The target is a mitochondrial import inner membrane translocase subunit from Absidia.

Target sequence: MSQQPQFSENDQRELAQFLEAENAKARIQQTVHTLTDSCWDKCIAKVNNKMDRSEEACLSNCVERFLDTSLFIVKRLEDMRGSGM

Starting minibinder: NPALEFLKKKKDAIEEALIVIVELLALKEEAEEEEEIDEETEEYIDKLVEFIKEGIKILYEIIKVDDEEELEKAMKKLKELKEKVKKAIKEFQ

Computed backbone of the complex, before any changes:
Amino acid sequence: MSQQPQFSENDQRELAQFLEAENAKARIQQTVHTLTDSCWDKCIAKVNNKMDRSEEACLSNCVERFLDTSLFIVKRLEDMRGSGM
Amino acid sequence: NPALEFLKKKKDAIEEALIVIVELLALKEEAEEEEEIDEETEEYIDKLVEFIKEGIKILYEIIKVDDEEELEKAMKKLKELKEKVKKAIKEFQ
């Protein structure tokens, strides 16, 4: 039988870390995909190049709700307001 | 249907911008969980915060655009942001 590890233990560790990172990205993409579909289905009523103001506001509010539920989003809003909150 | 095709491109663009923002938030959280946060890590976190702010601005631009030309301009900004993020990650490593 050939030598079992053609890759070093360090190589195996690097591969595992890469796969773990790729899995995390896939989870983010799936979550965002689901959110985008939900917001779109809720907000877009008609097929038109130009979204009316109601559809625009609905999308903005929908994605903002998602982003605001995170601790990082609250900190981001505070940073954009500056020291004079 | 050209209107439908544009709306699909816009939906995909919104999704792409959101992915960038959420990935940046995950990177920021990861950096903040390190046992020792030295000056280099603090600078990295500060860059990530600025990238998140930039990504949110681009997201709202994408939502507001009404034609393909303006959408392409916003997507160019997003591509440039993604390159800045990639560079910052490499420099932090």
């Amino acid at each position: 039988m050939s030598q079992q590890p053609q890759f070093s233990e360090n190589d195996q560790r690097e591969l595992a870390q890469f796969l773990e990172a790729e899995n995390a990205k896939a989870r983010i993409q799936q979550t965002v995909h689901t959110l985008t579909d939900s917001c779109w289905d809720k907000c877009i009523a008609k097929v038109n190049n130009k979204m009316d103001r109601s559809e625009e506001a609905c999308l903005s509010n929908c994605v903002e709700r998602f982003l605001d539920t995170s601790l990082f989003i609250v900190k981001r809003l505070e940073d954009m307001r500056g020291s004079g909150m | 249907n050209p209107a439908l095709e544009f709306l699909k491109k816009k939906k995909d663009a919104i999704e792409e911008a959101l992915i960038v923002i959420v990935e940046l938030l995950a990177l920021k959280e990861e950096a903040e969980e390190e046992e020792e946060i030295d000056e280099e890590t603090e600078e990295y976190i500060d860059k990530l915060v600025e990238f998140i702010k930039e990504g949110i601005k681009i997201l709202y631009e994408i939502i507001k655009v009404d034609d393909e030309e303006e959408l392409e301009k916003a997507m160019k900004k997003l591509k440039e942001l993604k390159e800045k993020v990639k560079k910052a990650i490499k420099e932090f490593q």

All structures and binding effects here are computed predictions rather than measurements.

## Mutant 1

For binding to the target, I to V at position 19 with E to D at position 29 is predicted to be neutral. In the binder's first helix, the smaller V19 still meets target Q29 and V32, and neither acid at 29 makes a lasting contact. The starting design stays.

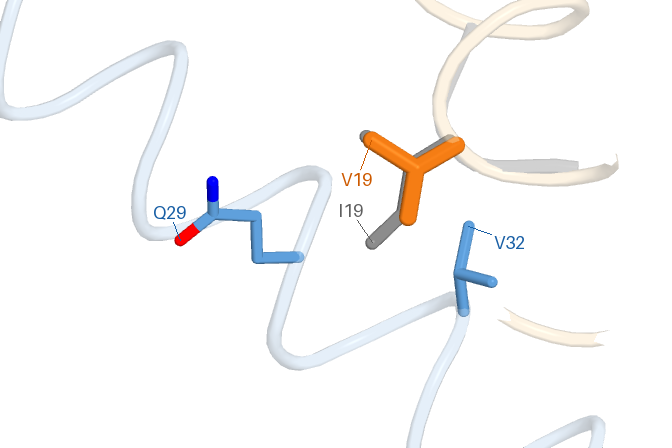
I to V at position 19 beside target Q29 and V32, with the old side chain gray, the new orange and the target blue. In every panel, a dashed line is a polar contact in that particular model; the text counts only contacts that most of the models share.

## Mutant 2

With E to Y at position 15, L to H at 25 and K to W at 64 in place, predicted binding falls sharply. Binder Y15 lies against target V32 and H33 but lacks the glutamate's hydrogen bond to H33, a possible cause. H25 grazes target S70, and W64 gains a hydrogen bond to target S60. None is kept.

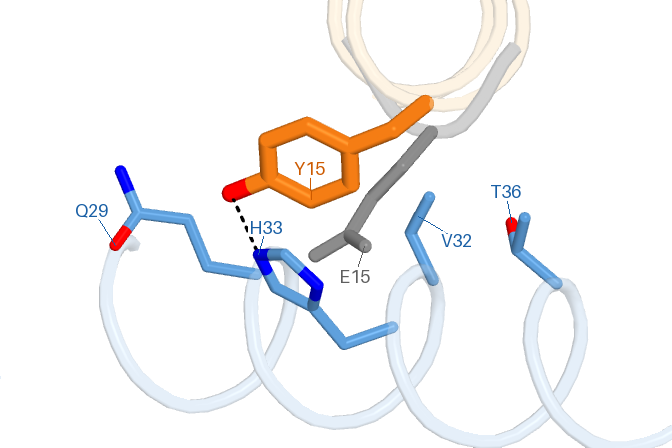
E to Y at position 15, near target V32, H33 and T36.

## Mutant 3

The computed effect of F to M at position 6, E to H at 15 and I to M at 63 is strongly detrimental. Binder H15 keeps packing against target H33 and T36, but the hydrogen bond again disappears. M6 only skims target N49, while M63 meets target S60. The set is dropped.

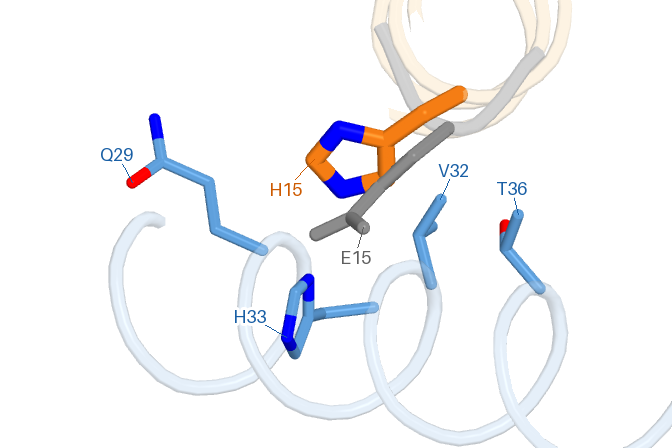
E to H at position 15, near target V32, H33 and T36.

## Mutant 4

Introduced into the best design so far, K to A at position 11 and A to S at 26 produce a large predicted loss and are discarded. The mutant cannot be placed reliably. Alanine cannot reproduce binder K11's salt bridge to target D37 or its long reach along T36 and W40, which may explain the loss.

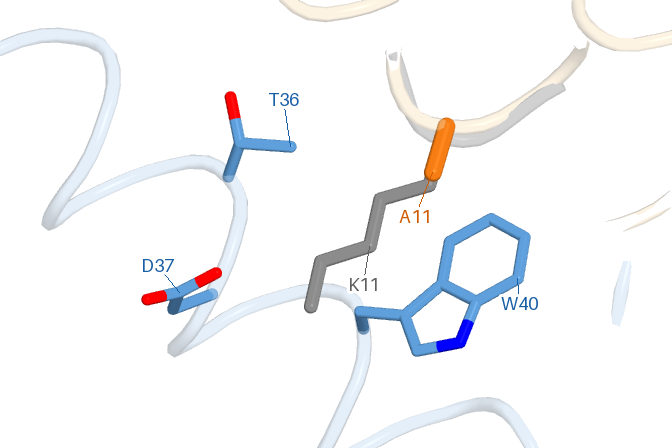
K to A at position 11, overlaid on the earlier pose beside target T36, D37 and W40.

## Mutant 5

In the mutant with A to L at position 3, L to A at 7 and I to D at 63, the modelled hold on the target is far weaker. No dependable binding arrangement emerges. Shortening binder L7 plausibly removes hydrophobic contact with target W40 and V47, though the other replacements may contribute. The starting design remains.

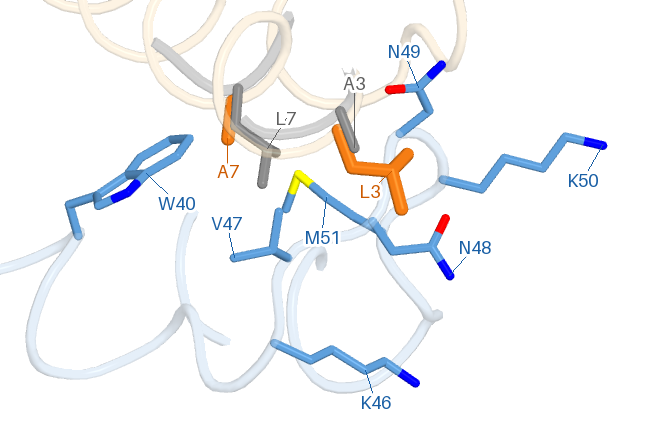
L to A at position 7 and A to L at 3, overlaid on the earlier pose near target W40, V47 and N48.

## Mutant 6

V to A at position 22 plus K to A at 28, against the best design so far: predicted better. Binder A22 gives up target I28 and V32 but keeps F66, and A28 brushes target L77. Elsewhere, binder L18 gains target F66, binder E29 reaches target I73, and binder E32 forms a salt bridge with target R76. Smaller side chains may let the first helix settle differently. Both replacements carry forward.

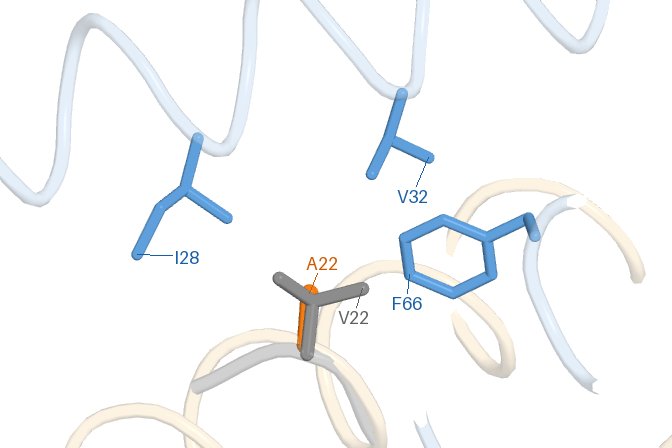
V to A at position 22, near target I28, V32 and F66.

## Mutant 7

For predicted binding, L to Q at position 7, K to E at 53 and V to I at 85 are together neutral. Binder Q7 retains target W40 and V47 and hydrogen-bonds to the backbone of K46 and N48. That may offset binder position 53, where a salt bridge to target E78 becomes a pairing of like charges. I85 stays off the interface. None is adopted.

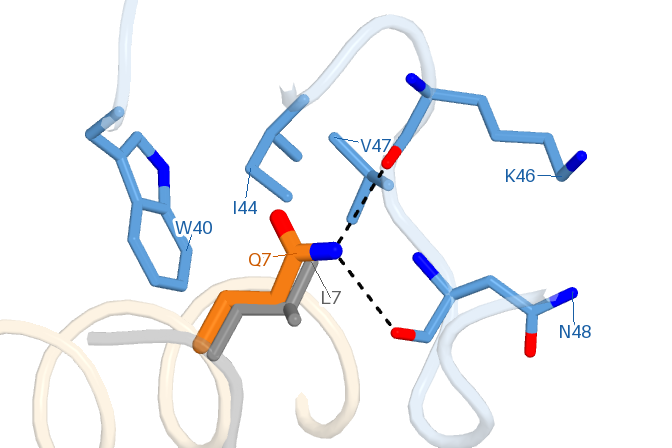
L to Q at position 7, near target W40, K46, V47 and N48.

## Mutant 8

With L to R at position 25, L to K at 59 and I to P at 63 in place, computed binding falls steeply. Binder R25 adds hydrogen bonds to target S70 and the F66 backbone. However, K59 sets a charge against hydrophobic target L67, and P63 loses target L59 and may distort the binder's second helix. The set is discarded.

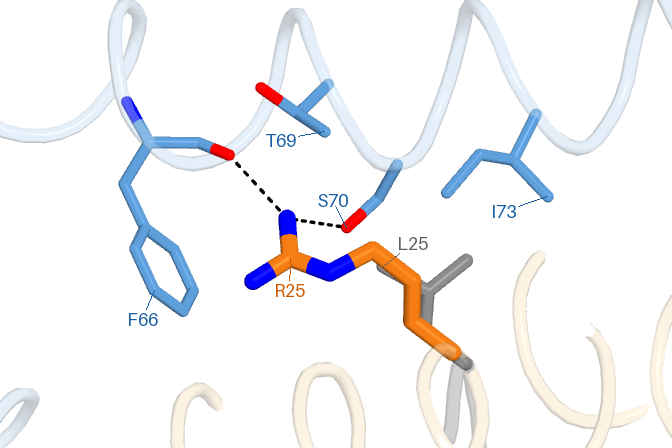
L to R at position 25, near target F66, T69, S70 and I73.

## Mutant 9

The predicted effect of I to N at position 19 and E to K at 43 is neutral. Binder N19 keeps target V32 but releases Q29, suggesting that contact is dispensable. Position 43 has no stable target contact either way. Neither replacement is retained.

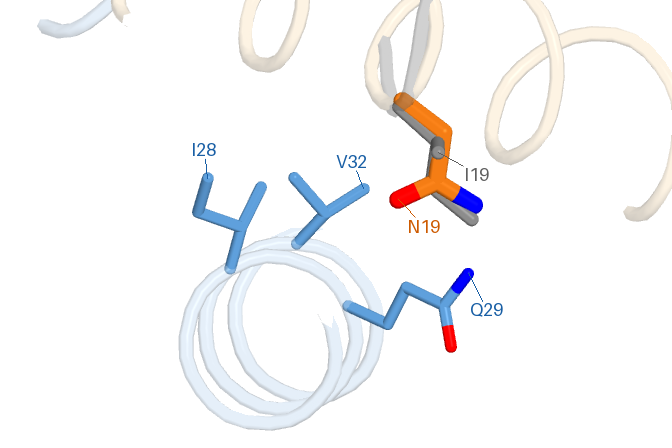
I to N at position 19, near target I28, Q29 and V32.

## Mutant 10

Introduced into the best design so far, K to H at position 11 and E to L at 15 produce a large loss in modelled binding. Binder H11 holds target D37 by a hydrogen bond instead of a salt bridge, and L15 cannot hydrogen-bond to target H33. Much of the packing survives, pointing to the polar interactions as the likely loss. Both are dropped.

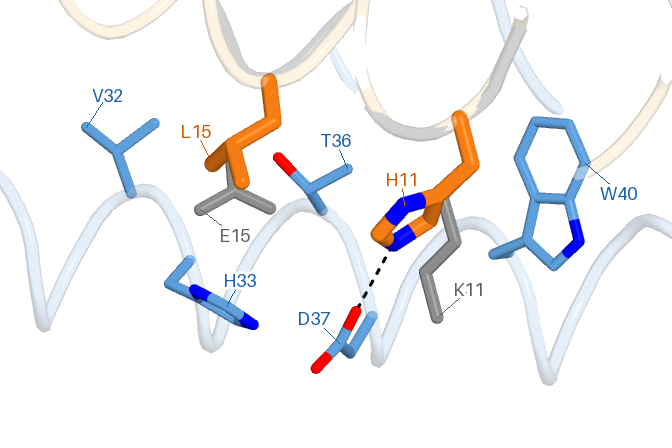
K to H at position 11 and E to L at 15, near target H33, T36, D37 and W40.

## Mutant 11

In the mutant with L to D at position 7, E to K at 23 and I to D at 56, the predicted hold is weaker. Binder D7 keeps only target W40, and K23 nearly leaves target I28. D56 trades packing against target L67 and L71 for a hydrogen bond to S70. Short, charged aspartates probably suit these hydrophobic surfaces poorly. Nothing carries forward.

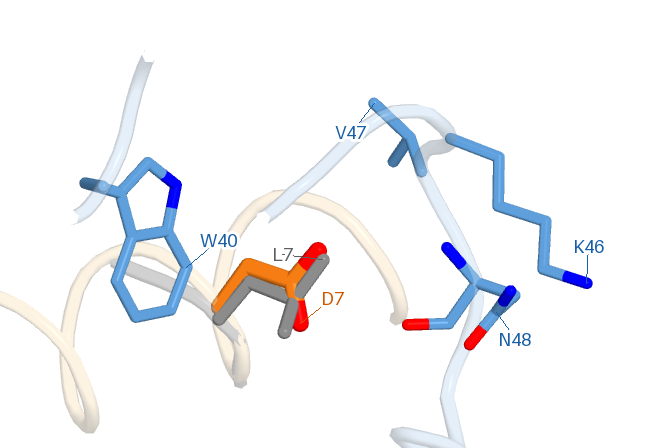
L to D at position 7, near target W40, V47 and N48.

## Mutant 12

E to Y at position 29, E to Q at 32 and I to K at 63, against the best design so far: predicted far worse. Binder Y29 spreads across target I73, L77 and M80, while Q32 loses the salt bridge to target R76. K63 leaves target L59 and pairs with E64. The binder's N-terminal end also sheds contacts with the target's V47 to N49 loop, perhaps outweighing the gains. The mutant is set aside.

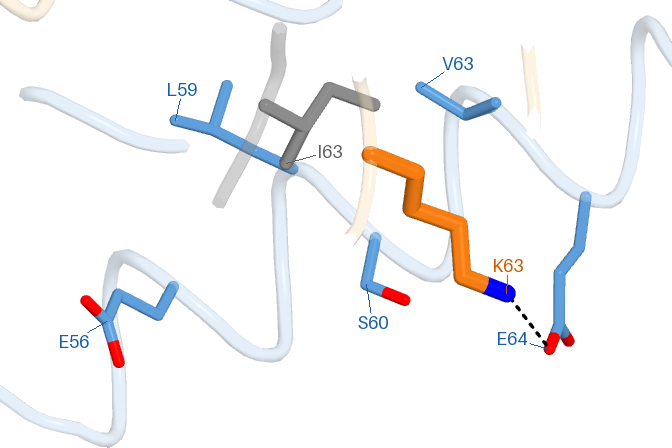
I to K at position 63, near target L59, S60, V63 and E64.

## Mutant 13

For binding to the target, K to V at position 11 with K to F at 53 is predicted to be strongly detrimental. Binder V11 keeps target W40 but loses T36 and D37. F53 rests against target V74 and E78 without the former salt bridge. Since mutant 7 tolerates losing that bridge, position 11 is the likelier cause. Neither is kept.

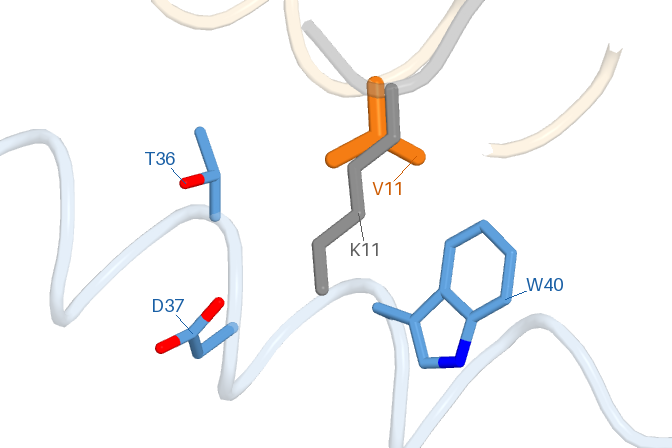
K to V at position 11, near target T36, D37 and W40.

## Mutant 14

With I to L at position 14, L to D at 25 and E to R at 32 in place, predicted binding rises. Binder L14 sits against target W40 and L59, which isoleucine only skims, so leucine's branching may fit this hydrophobic patch better. D25 exchanges target S70 for L71 and keeps I73. R32 loses target R76 and L77. No replacement can be credited alone, and all carry forward.

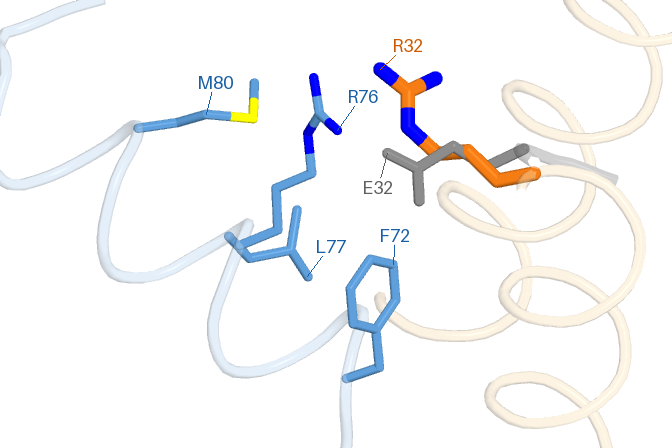
E to R at position 32, with target R76, L77 and M80.

## Mutant 15

The computed effect of A to Q at position 3 and K to M at 11 is severely detrimental. The mutant's placement is uncertain, so its contacts are unknown. Methionine approximates lysine's length without its charge, again implicating the bridge to target D37, though Q3 could also crowd target V47 and N48. Both are discarded.

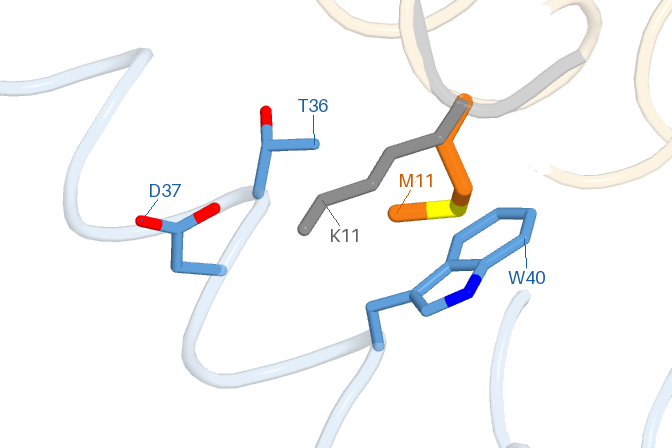
K to M at position 11, overlaid on the earlier pose beside target T36, D37 and W40.

## Mutant 16

Introduced into the best design so far, E to V at position 23 and D to L at 25 produce a loss in predicted binding. Binder V23 still meets target I28, while L25 keeps target I73 and swaps L71 for S70. These contacts do not clearly explain the loss. Neither replacement stays.

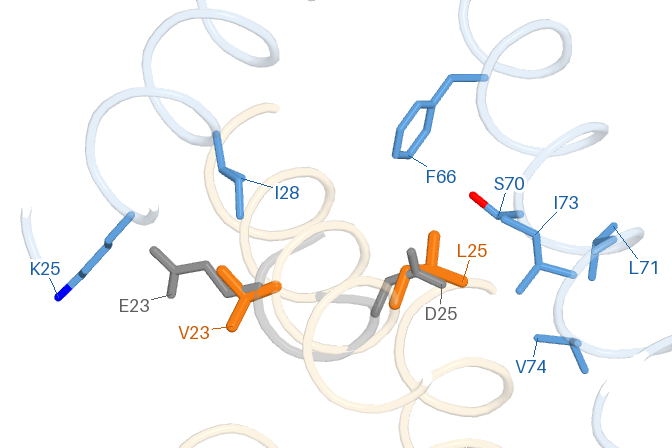
D to L at position 25 and E to V at 23, near target I28, S70, L71 and I73.

## What the predictions favor

The best design overall is mutant 14: NPALEFLKKKKDALEEALIVIAELDALAEEAREEEEIDEETEEYIDKLVEFIKEGIKILYEIIKVDDEEELEKAMKKLKELKEKVKKAIKEFQ

It differs from the start by I to L at position 14, V to A at 22, L to D at 25, K to A at 28 and E to R at 32. It is predicted to bind better, with a confidently modelled interface.

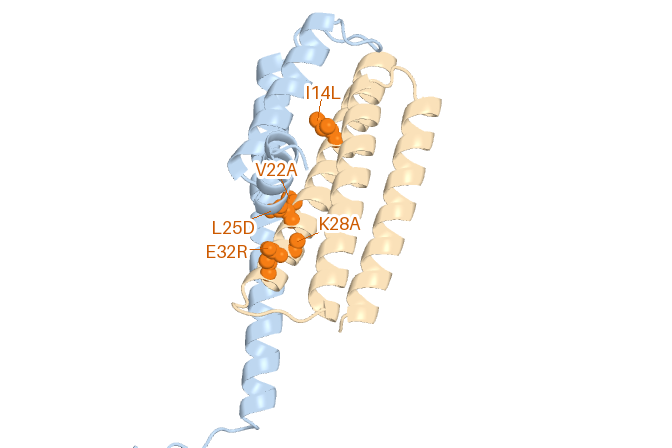
The final complex, with the target pale blue, the binder pale orange and side chains that differ from the start as orange spheres.

Because replacements always come in groups, individual preferences are inferred. The predictions favor a positive lysine at binder position 11 for target D37, and glutamate at 15 to hydrogen-bond with target H33. Around these they favor hydrophobic packing: binder L7 on target W40 and V47, L14 on target W40 and L59, L18 on target V32 and F66, and second-helix I56, L59 and I63 on target L67, V63 and L59, respectively.

Small residues at binder positions 22 and 28 and aspartate at 25 accompany the predicted gains. Position 19 tolerates valine or asparagine, and 7 appears to accept glutamine. The predictions disfavor mutants that remove the charge at 11 or the hydrogen bond at 15, shorten 7, put charges at 56 or 59, or replace I63, even when new contacts form elsewhere.